A binder at this site has to cover an exposed, mostly helical surface on which aromatic and aliphatic side chains alternate with charged groups and amides. Burying the nonpolar ones is favorable, but any polar group covered along with them loses its water and needs a new partner. The target is a Sulfurovum protein annotated as a beta-lactamase, possibly just one domain of it, and the binder is a 115-residue nanobody. Nothing here was measured: all structures and effects on binding are computational predictions.

Target sequence: MKRSLTRCSVSSVWESKMQDIEIYILGGLALFTLWFIRHTINYYYGQKRKLKQLHRFAKEGDLEAQQHLAKRYRRGDMVRKSCEQAAFWYQRAAFSGDEEAKGFLQQFFENHKKRC

Starting nanobody: QVQLVESGGALVQPGGSLRLSCAASGFTLRNFLIRWYRQAPGKEREWVAGMLSALGMTSYEDSVKGRFTISRDDARNTVYLQMNSLKPEDTAVYYCNVLGEENYWGQGTQVTVSS

Structure prediction before any mutation:
């Protein structure tokens, strides 16, 4: 006697094969989901490292870093949007003669605040 | 170690004058956007004046234009707010603000304009 075979039928064989197909589909979806999660996490931490380096170079006086960091704060790109933080870094760039920074600062200063 | 200390607040009669000071330690004021705010009892803090050294600009809230003057003494690392023709509506706690990577605030100084 083998494995409760008293109910073996053609539909039971089809159900077994369909379960195998469902397992392969579910496994494929699981692998894609894990890949997607891993890829998203890697991208996020990569952007955080770039942001940390950008802050360091901007503090050292790198004009391009200051412009980039100001733009990130103006747009909210991987940082909480902050027009005041953008103004701070554009102020550093404006001391070096950057015309985009001067344009932003004039508008920011005339509005006393909040909007970028 | 960064610190802002306001001083010069007093009780004055209408039409009088005061000069507020904001002394900074731990950084150089001239490199930053400097602002004065005030808060009257029961009201929200409002902007009064600003100085943007990168562009050589000063700006004032409409109700204080022509009466208040912001200036800076780099040797003393201090910003001033000269307030002339004071009105009872100018009664508030005045705050110095410096826009660094974070906002730096002083403790405030009380200005009272009353007979």
């Amino acid at each position: 006697m083998k494995r409760s075979l008293t109910r073996c039928s053609v539909s039971s064989v089809w159900e077994s094969k369909m379960q195998d197909i469902e397992i392969y589909i579910l496994g494929g979806l699981a692998l894609f989901t894990l890949w997607f999660i891993r890829h998203t996490i890697n991208y996020y931490y990569g952007q955080k490292r770039k942001l940390k380096q950008l802050h360091r170079f901007a503090k050292e006086g790198d004009l391009e870093a200051q412009q980039h960091l100001a733009k990130r704060y103006r747009r909210g790109d991987m940082v909480r949007k902050s027009c005041e933080q953008a103004a701070f870094w554009y102020q550093r760039a404006a001391f070096s003669g950057d015309e985009e920074a001067k344009g932003f600062l004039q508008q920011f200063f005339e509005n006393h605040k909040k909007r970028c | 170690q960064v610190q802002l200390v306001e001083s010069g607040g007093a009780l004055v009669q209408p039409g009088g004058s005061l000069r507020l000071s904001c002394a900074a330690s731990g950084f150089t004021l001239r490199n930053f956007l400097i602002r004065w705010y005030r808060q009257a009892p029961g009201k929200e803090r409002e902007w009064v004046a600003g100085m943007l050294s990168a562009l050589g600009m000063t700006s004032y809230e409409d109700s204080v234009k022509g009466r208040f003057t912001i200036s800076r003494d780099d040797a003393r690392n201090t910003v001033y707010l000269q307030m002339n023709s004071l009105k009872p509506e100018d009664t508030a706690v005045y705050y110095c603000n410096v826009l660094g990577e974070e906002n730096y605030w002083g403790q405030g100084t009380q200005v009272t304009v009353s007979s």

Numbering runs sequentially along each chain, without an antibody scheme. In the starting model, CDR1 lies against target F88, Q91, R92, F108 and F109 and forms a salt bridge with E84. CDR2 covers target F95 and the stretch from K102 to F109, while CDR3 meets target E84, Q85, F88, W89 and F108. Every substitution is in the binder, and each variant is compared with the parent, the best design up to that point.

## L99->Q

L99->Q in CDR3 is expected to give a much weaker binder. The leucine packs against target E84 and F108, whereas the glutamine variant has no reliable docked model. Glutamine may give up that packing without placing its amide where it can hydrogen-bond.

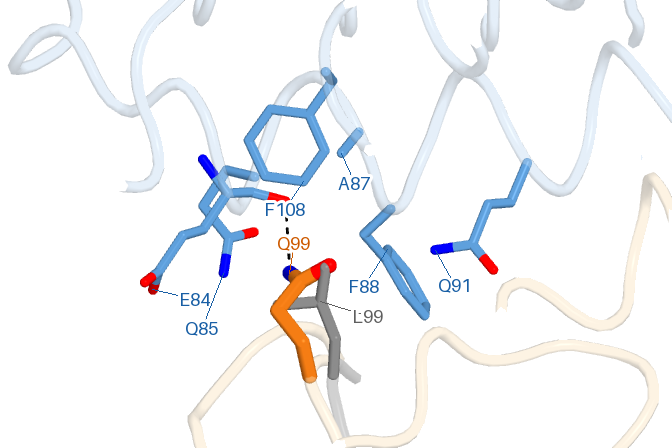
L99->Q near target E84, F88, Q91 and F108, with the old side chain gray, the new one orange and target residues blue. Each close-up shows one of several predicted models, with close polar atoms joined by dashes; the description keeps to bonds found in a majority of the models.

## L33->S + S59->T

This pair is far inferior by the score. In the parent, L33 of CDR1 hydrogen-bonds through its backbone to target Q91 and packs against F108 and F109, and S59 of CDR2 also rests on target F109. The variant cannot be placed with confidence. Serine would leave much of the leucine's space empty, though threonine's extra methyl could also contribute.

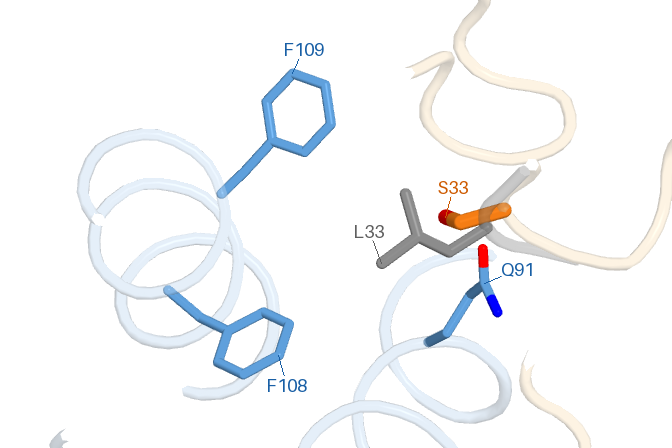
L33->S overlaid on the parent's pose, with target Q91, F108 and F109.

## L52->F + E102->N

With L52->F in CDR2 and E102->N in CDR3, predicted binding is reduced. Phenylalanine keeps the leucine's partners, target Q91, L105 and F109, while position 102 loses a marginal touch on target Q85. Nearby, binder L55 leaves target Q106, and N31, M57 and S59 gain contacts. The ring may shift CDR2, but the contacts do not clearly explain the decline.

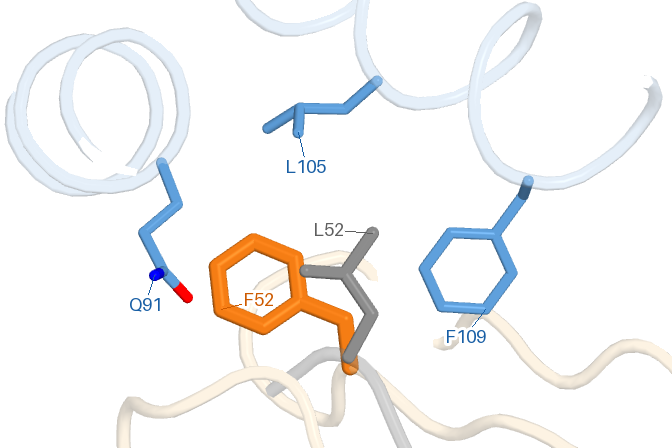
L52->F among target Q91, L105 and F109.

## F32->V + L52->G

The variant carrying F32->V + L52->G underperforms badly in silico. F32 of CDR1 normally lies on target F88, and L52 on target Q91, L105 and F109. With both shortened, no dependable pose emerges. Lost nonpolar packing is a likely cause, although the two effects cannot be separated.

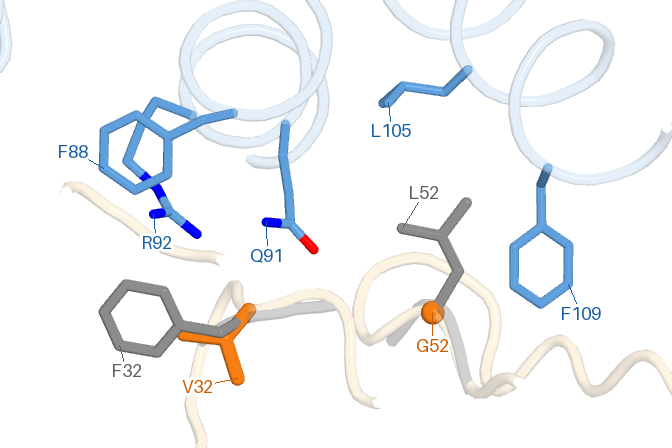
F32->V + L52->G superimposed on the parent's pose, with target F88, Q91, R92, L105 and F109.

## S53->N

S53->N in CDR2 is superior by the score and becomes the parent. Serine and asparagine both only graze target F95, so direct contacts do not account for the gain. An effect on the loop's shape is possible.

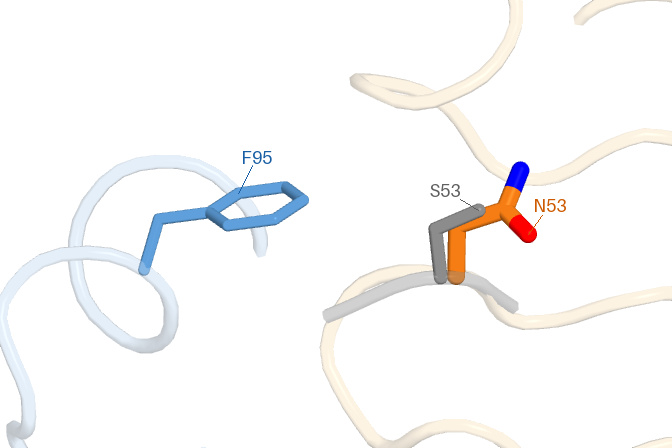
S53->N beside target F95.

## F32->L

Predicted binding drops with F32->L. Leucine still reaches target F88, but binder N31 trades its backbone hydrogen bond to target R92 for packing on F95, and binder A54 comes off that same target ring. The phenylalanine may help position its neighbors as well as supplying an aromatic contact.

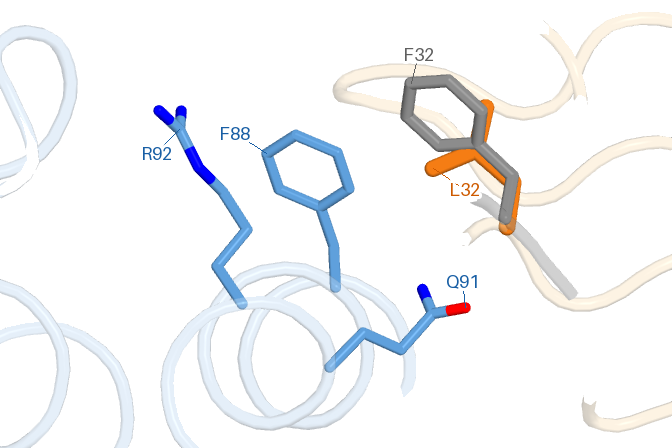
F32->L with target F88, Q91 and R92.

## L99->N + G100->A

These two CDR3 substitutions outperform the parent in silico, and both are carried forward. Where leucine packed on target E84 and F108, N99 hydrogen-bonds to the backbone of target E84 and F88, bonds to the E84 and Q91 side chains, and packs on F88. Position 100 only brushes target F88 either way, and binder L33 loses target F108.

The short amide appears to fit a polar niche that glutamine, one methylene longer, may overshoot. This variant alone cannot divide the credit between the two substitutions.

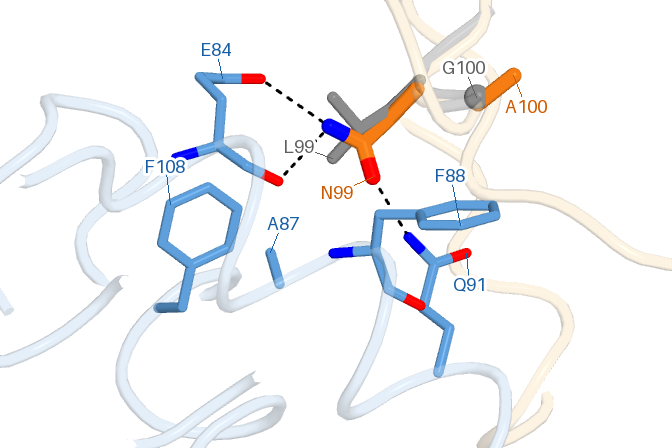
L99->N + G100->A with target E84, A87, F88, Q91 and F108.

## L52->S

On its own, L52->S sharply reduces predicted binding. The leucine bridges target Q91, L105 and F109, and with serine the complex no longer models convincingly. A small hydroxyl side chain presumably cannot cover this largely nonpolar patch.

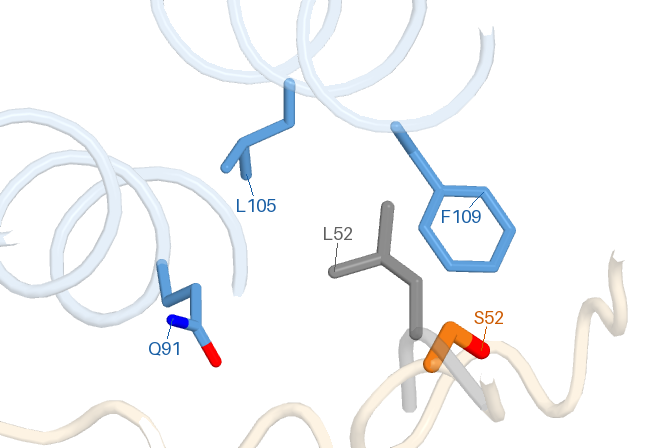
L52->S laid onto the parent's pose, with target Q91, L105 and F109.

## N99->L

Restoring leucine with N99->L is expected to make a weaker binder. The asparagine's hydrogen bonds and its contact with target F88 disappear, leaving only packing on target E84, and binder L52 loses target Q91. Because A100 stays in place, this comparison shows that N99 itself contributes, probably through its polar network.

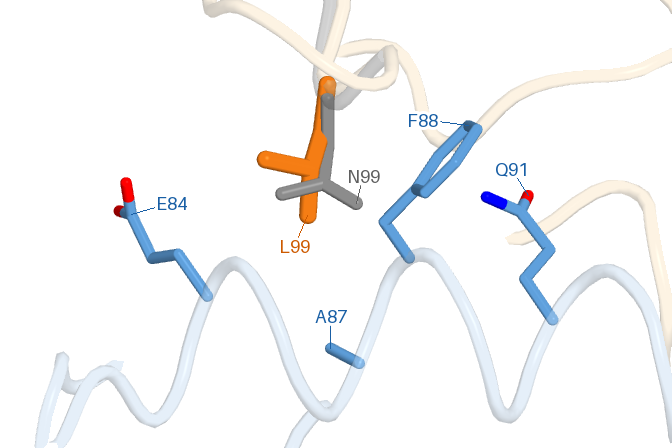
N99->L with target E84, A87, F88 and Q91.

## S59->W

By the score, S59->W is much inferior to the parent. Serine fits against target F109, while the tryptophan variant has no trustworthy pose. An aromatic neighbor might seem to invite another ring, but there is probably too little room for an indole.

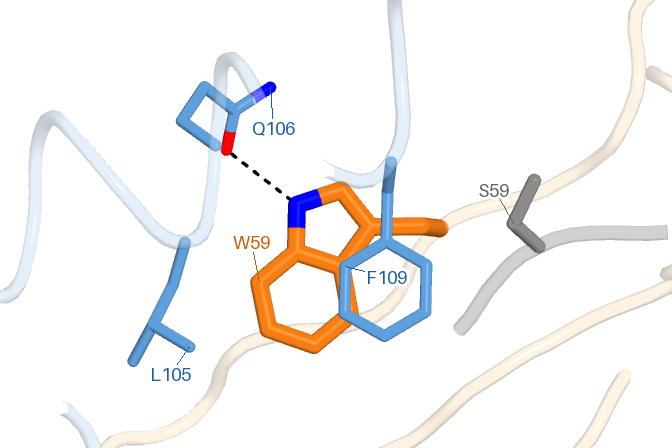
S59->W near target L105, Q106 and F109.

## T58->A + A100->P

A large loss in predicted binding follows T58->A + A100->P. T58 in CDR2 makes only glancing contact with target F109, as A100 does with target F88, yet the variant fails to dock confidently. The cause may be conformational: proline restricts the backbone next to N99, and removing the threonine could unsettle CDR2.

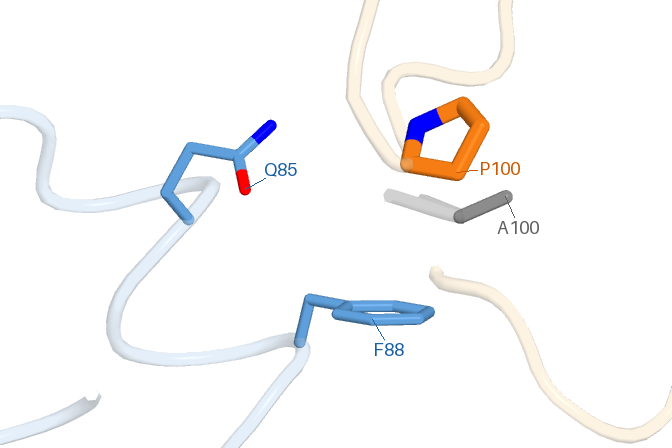
A100->P beside target Q85 and F88.

## E102->D

E102->D leaves predicted binding essentially unchanged, and the parent is kept. Glutamate has no persistent target contact here, and aspartate just skims target Q85. Shortening a peripheral side chain while keeping its charge seems to matter little.

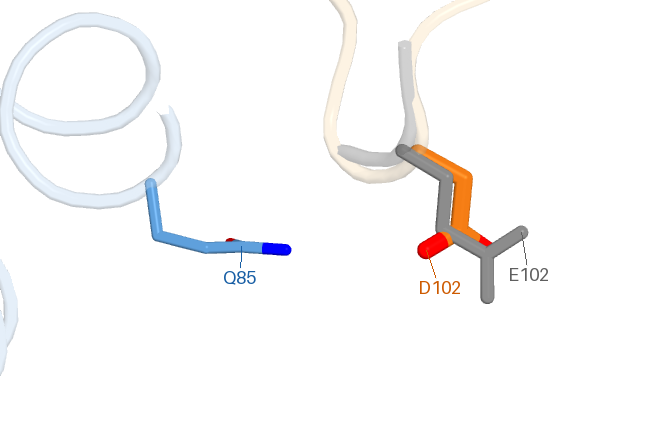
E102->D near target Q85.

## F32->P + E101->Q

This combination is expected to be a far weaker binder. In the current parent, F32 packs on target F88 and R92, while proline merely grazes target Q91. Binder N31 also loses its hydrogen bond to target R92.

In CDR3, Q101 retains the backbone bond to target Q85 and the packing on F88, but lacks the glutamate's salt bridge to target K59 and its contact with W89. Either the missing ring or the missing charge could dominate, and new packing elsewhere does not compensate.

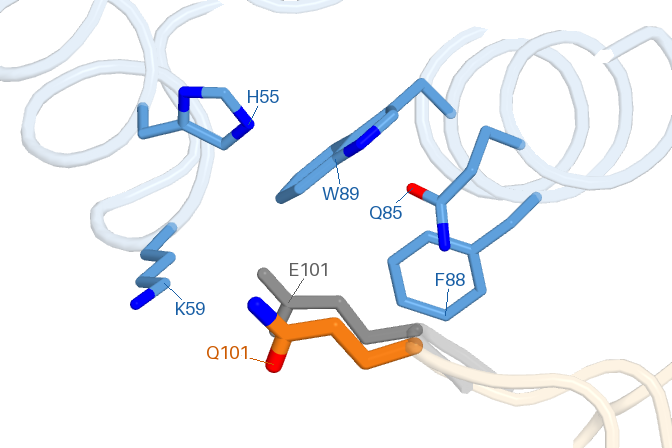
E101->Q with target H55, K59, Q85, F88 and W89.

## L52->N + N103->D

In silico, L52->N + N103->D underperforms by a wide margin, with no credible pose. The first substitution puts an amide where leucine meets target Q91, L105 and F109. The second turns a CDR3 hydrogen-bond partner of target E84 into a like charge. Both are plausibly harmful, but neither is isolated.

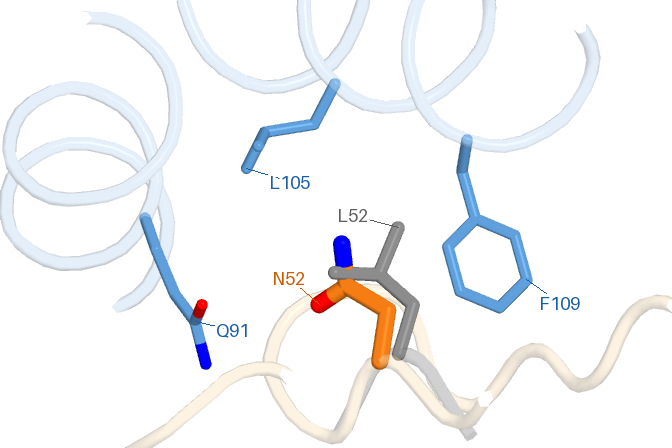
L52->N among target Q91, L105 and F109.

## F32->W + A54->F

Enlarging two side chains with F32->W + A54->F gives a variant inferior by the score. W32 adds target Q91 and F95 to F88 and R92, and F54 adds target A94 and K102 to F95. However, binder N31 loses its bond to target R92, L52 leaves target Q91, and L55 leaves target L105. Despite gains elsewhere, the larger rings seem to displace existing interactions.

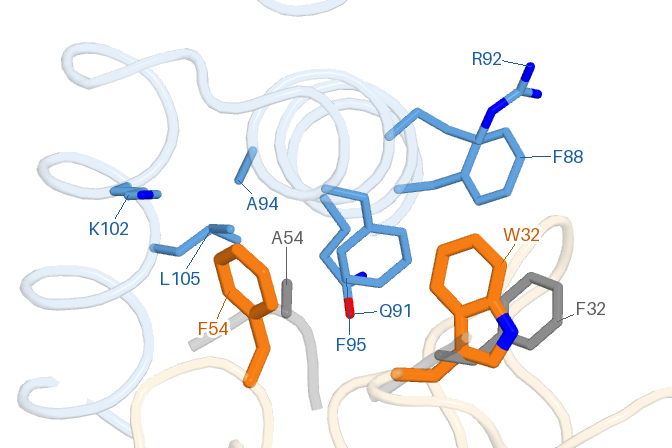
F32->W + A54->F with target F88, Q91, R92, A94, F95, K102 and L105.

## L52->Y + N99->H

Predicted binding is greatly reduced by L52->Y + N99->H, and no confident complex forms. Tyrosine brings bulk and a hydroxyl to the leucine's site on target Q91, L105 and F109. Histidine may be too large to reproduce the asparagine's bonds to target E84, F88 and Q91. Either could be responsible.

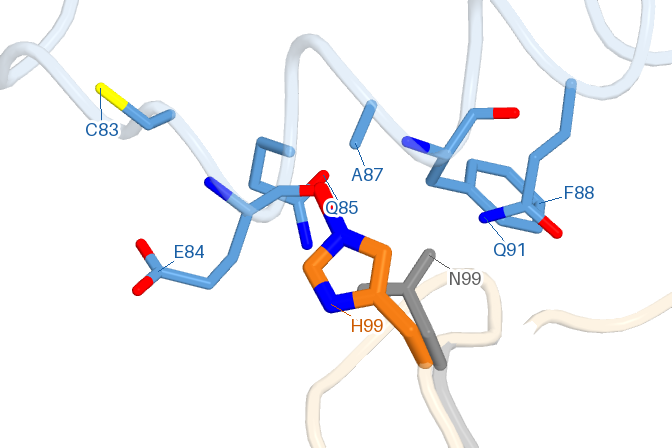
N99->H with target E84, Q85, A87, F88 and Q91.

## L33->I

L33->I is expected to yield a much weaker binder. Isoleucine keeps the backbone bond to target Q91 and the contact with F109, and adds packing on Q91. The losses fall on other binder residues: N31 and F32 both release target R92, and N99 no longer bonds to the backbone of target F88. Branching closer to the backbone may nudge CDR1 out of position.

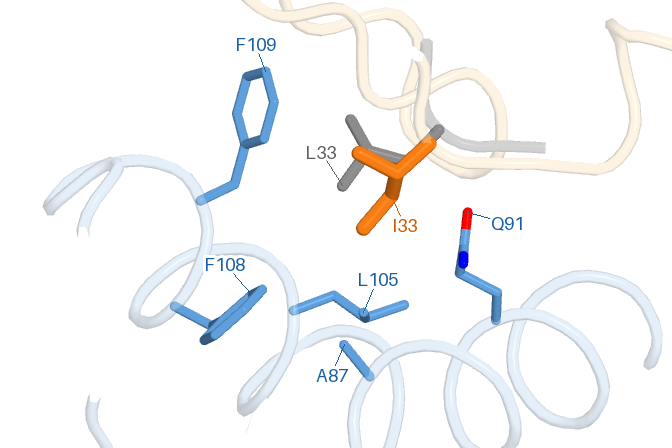
L33->I with target A87, Q91, L105, F108 and F109.

## The resulting design

The best design combines S53->N + L99->N + G100->A. It is far superior to the starting nanobody by the score, and its interface is predicted with moderate confidence.

Final nanobody: QVQLVESGGALVQPGGSLRLSCAASGFTLRNFLIRWYRQAPGKEREWVAGMLNALGMTSYEDSVKGRFTISRDDARNTVYLQMNSLKPEDTAVYYCNVNAEENYWGQGTQVTVSS

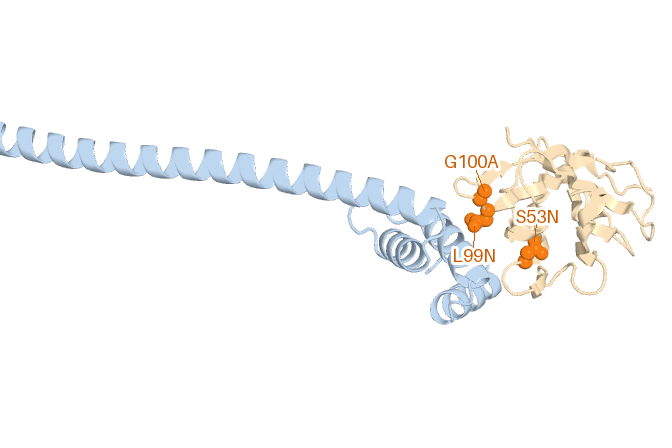
The final complex, with the target pale blue, the binder pale orange and the side chains that differ from the start as orange spheres.

## What the target asks of a binder

The predictions favor leucines at binder positions 33 and 52 against target F109 and Q91, with L52 also covering L105, and phenylalanine at 32 against target F88 and R92. At binder 99 they favor asparagine, hydrogen-bonded to target E84, Q91 and the helix backbone, over leucine. Asparagine is also preferred to serine at 53, for unclear reasons.

Binder R35 and N103 pair with target E84, E101 pairs with target K59, and L55 and M57 cover target Q106 and its neighbors, although none is tested alone. Binder 102 accepts either acidic residue.

The models argue against serine at 52, tryptophan at 59, glutamine at 99 and even isoleucine at 33. Prolines at 32 or 100 and larger rings at 32, 52 or 54 are also suspect, on evidence from paired substitutions only. Close fit and well-placed polar groups appear to count for more than added bulk.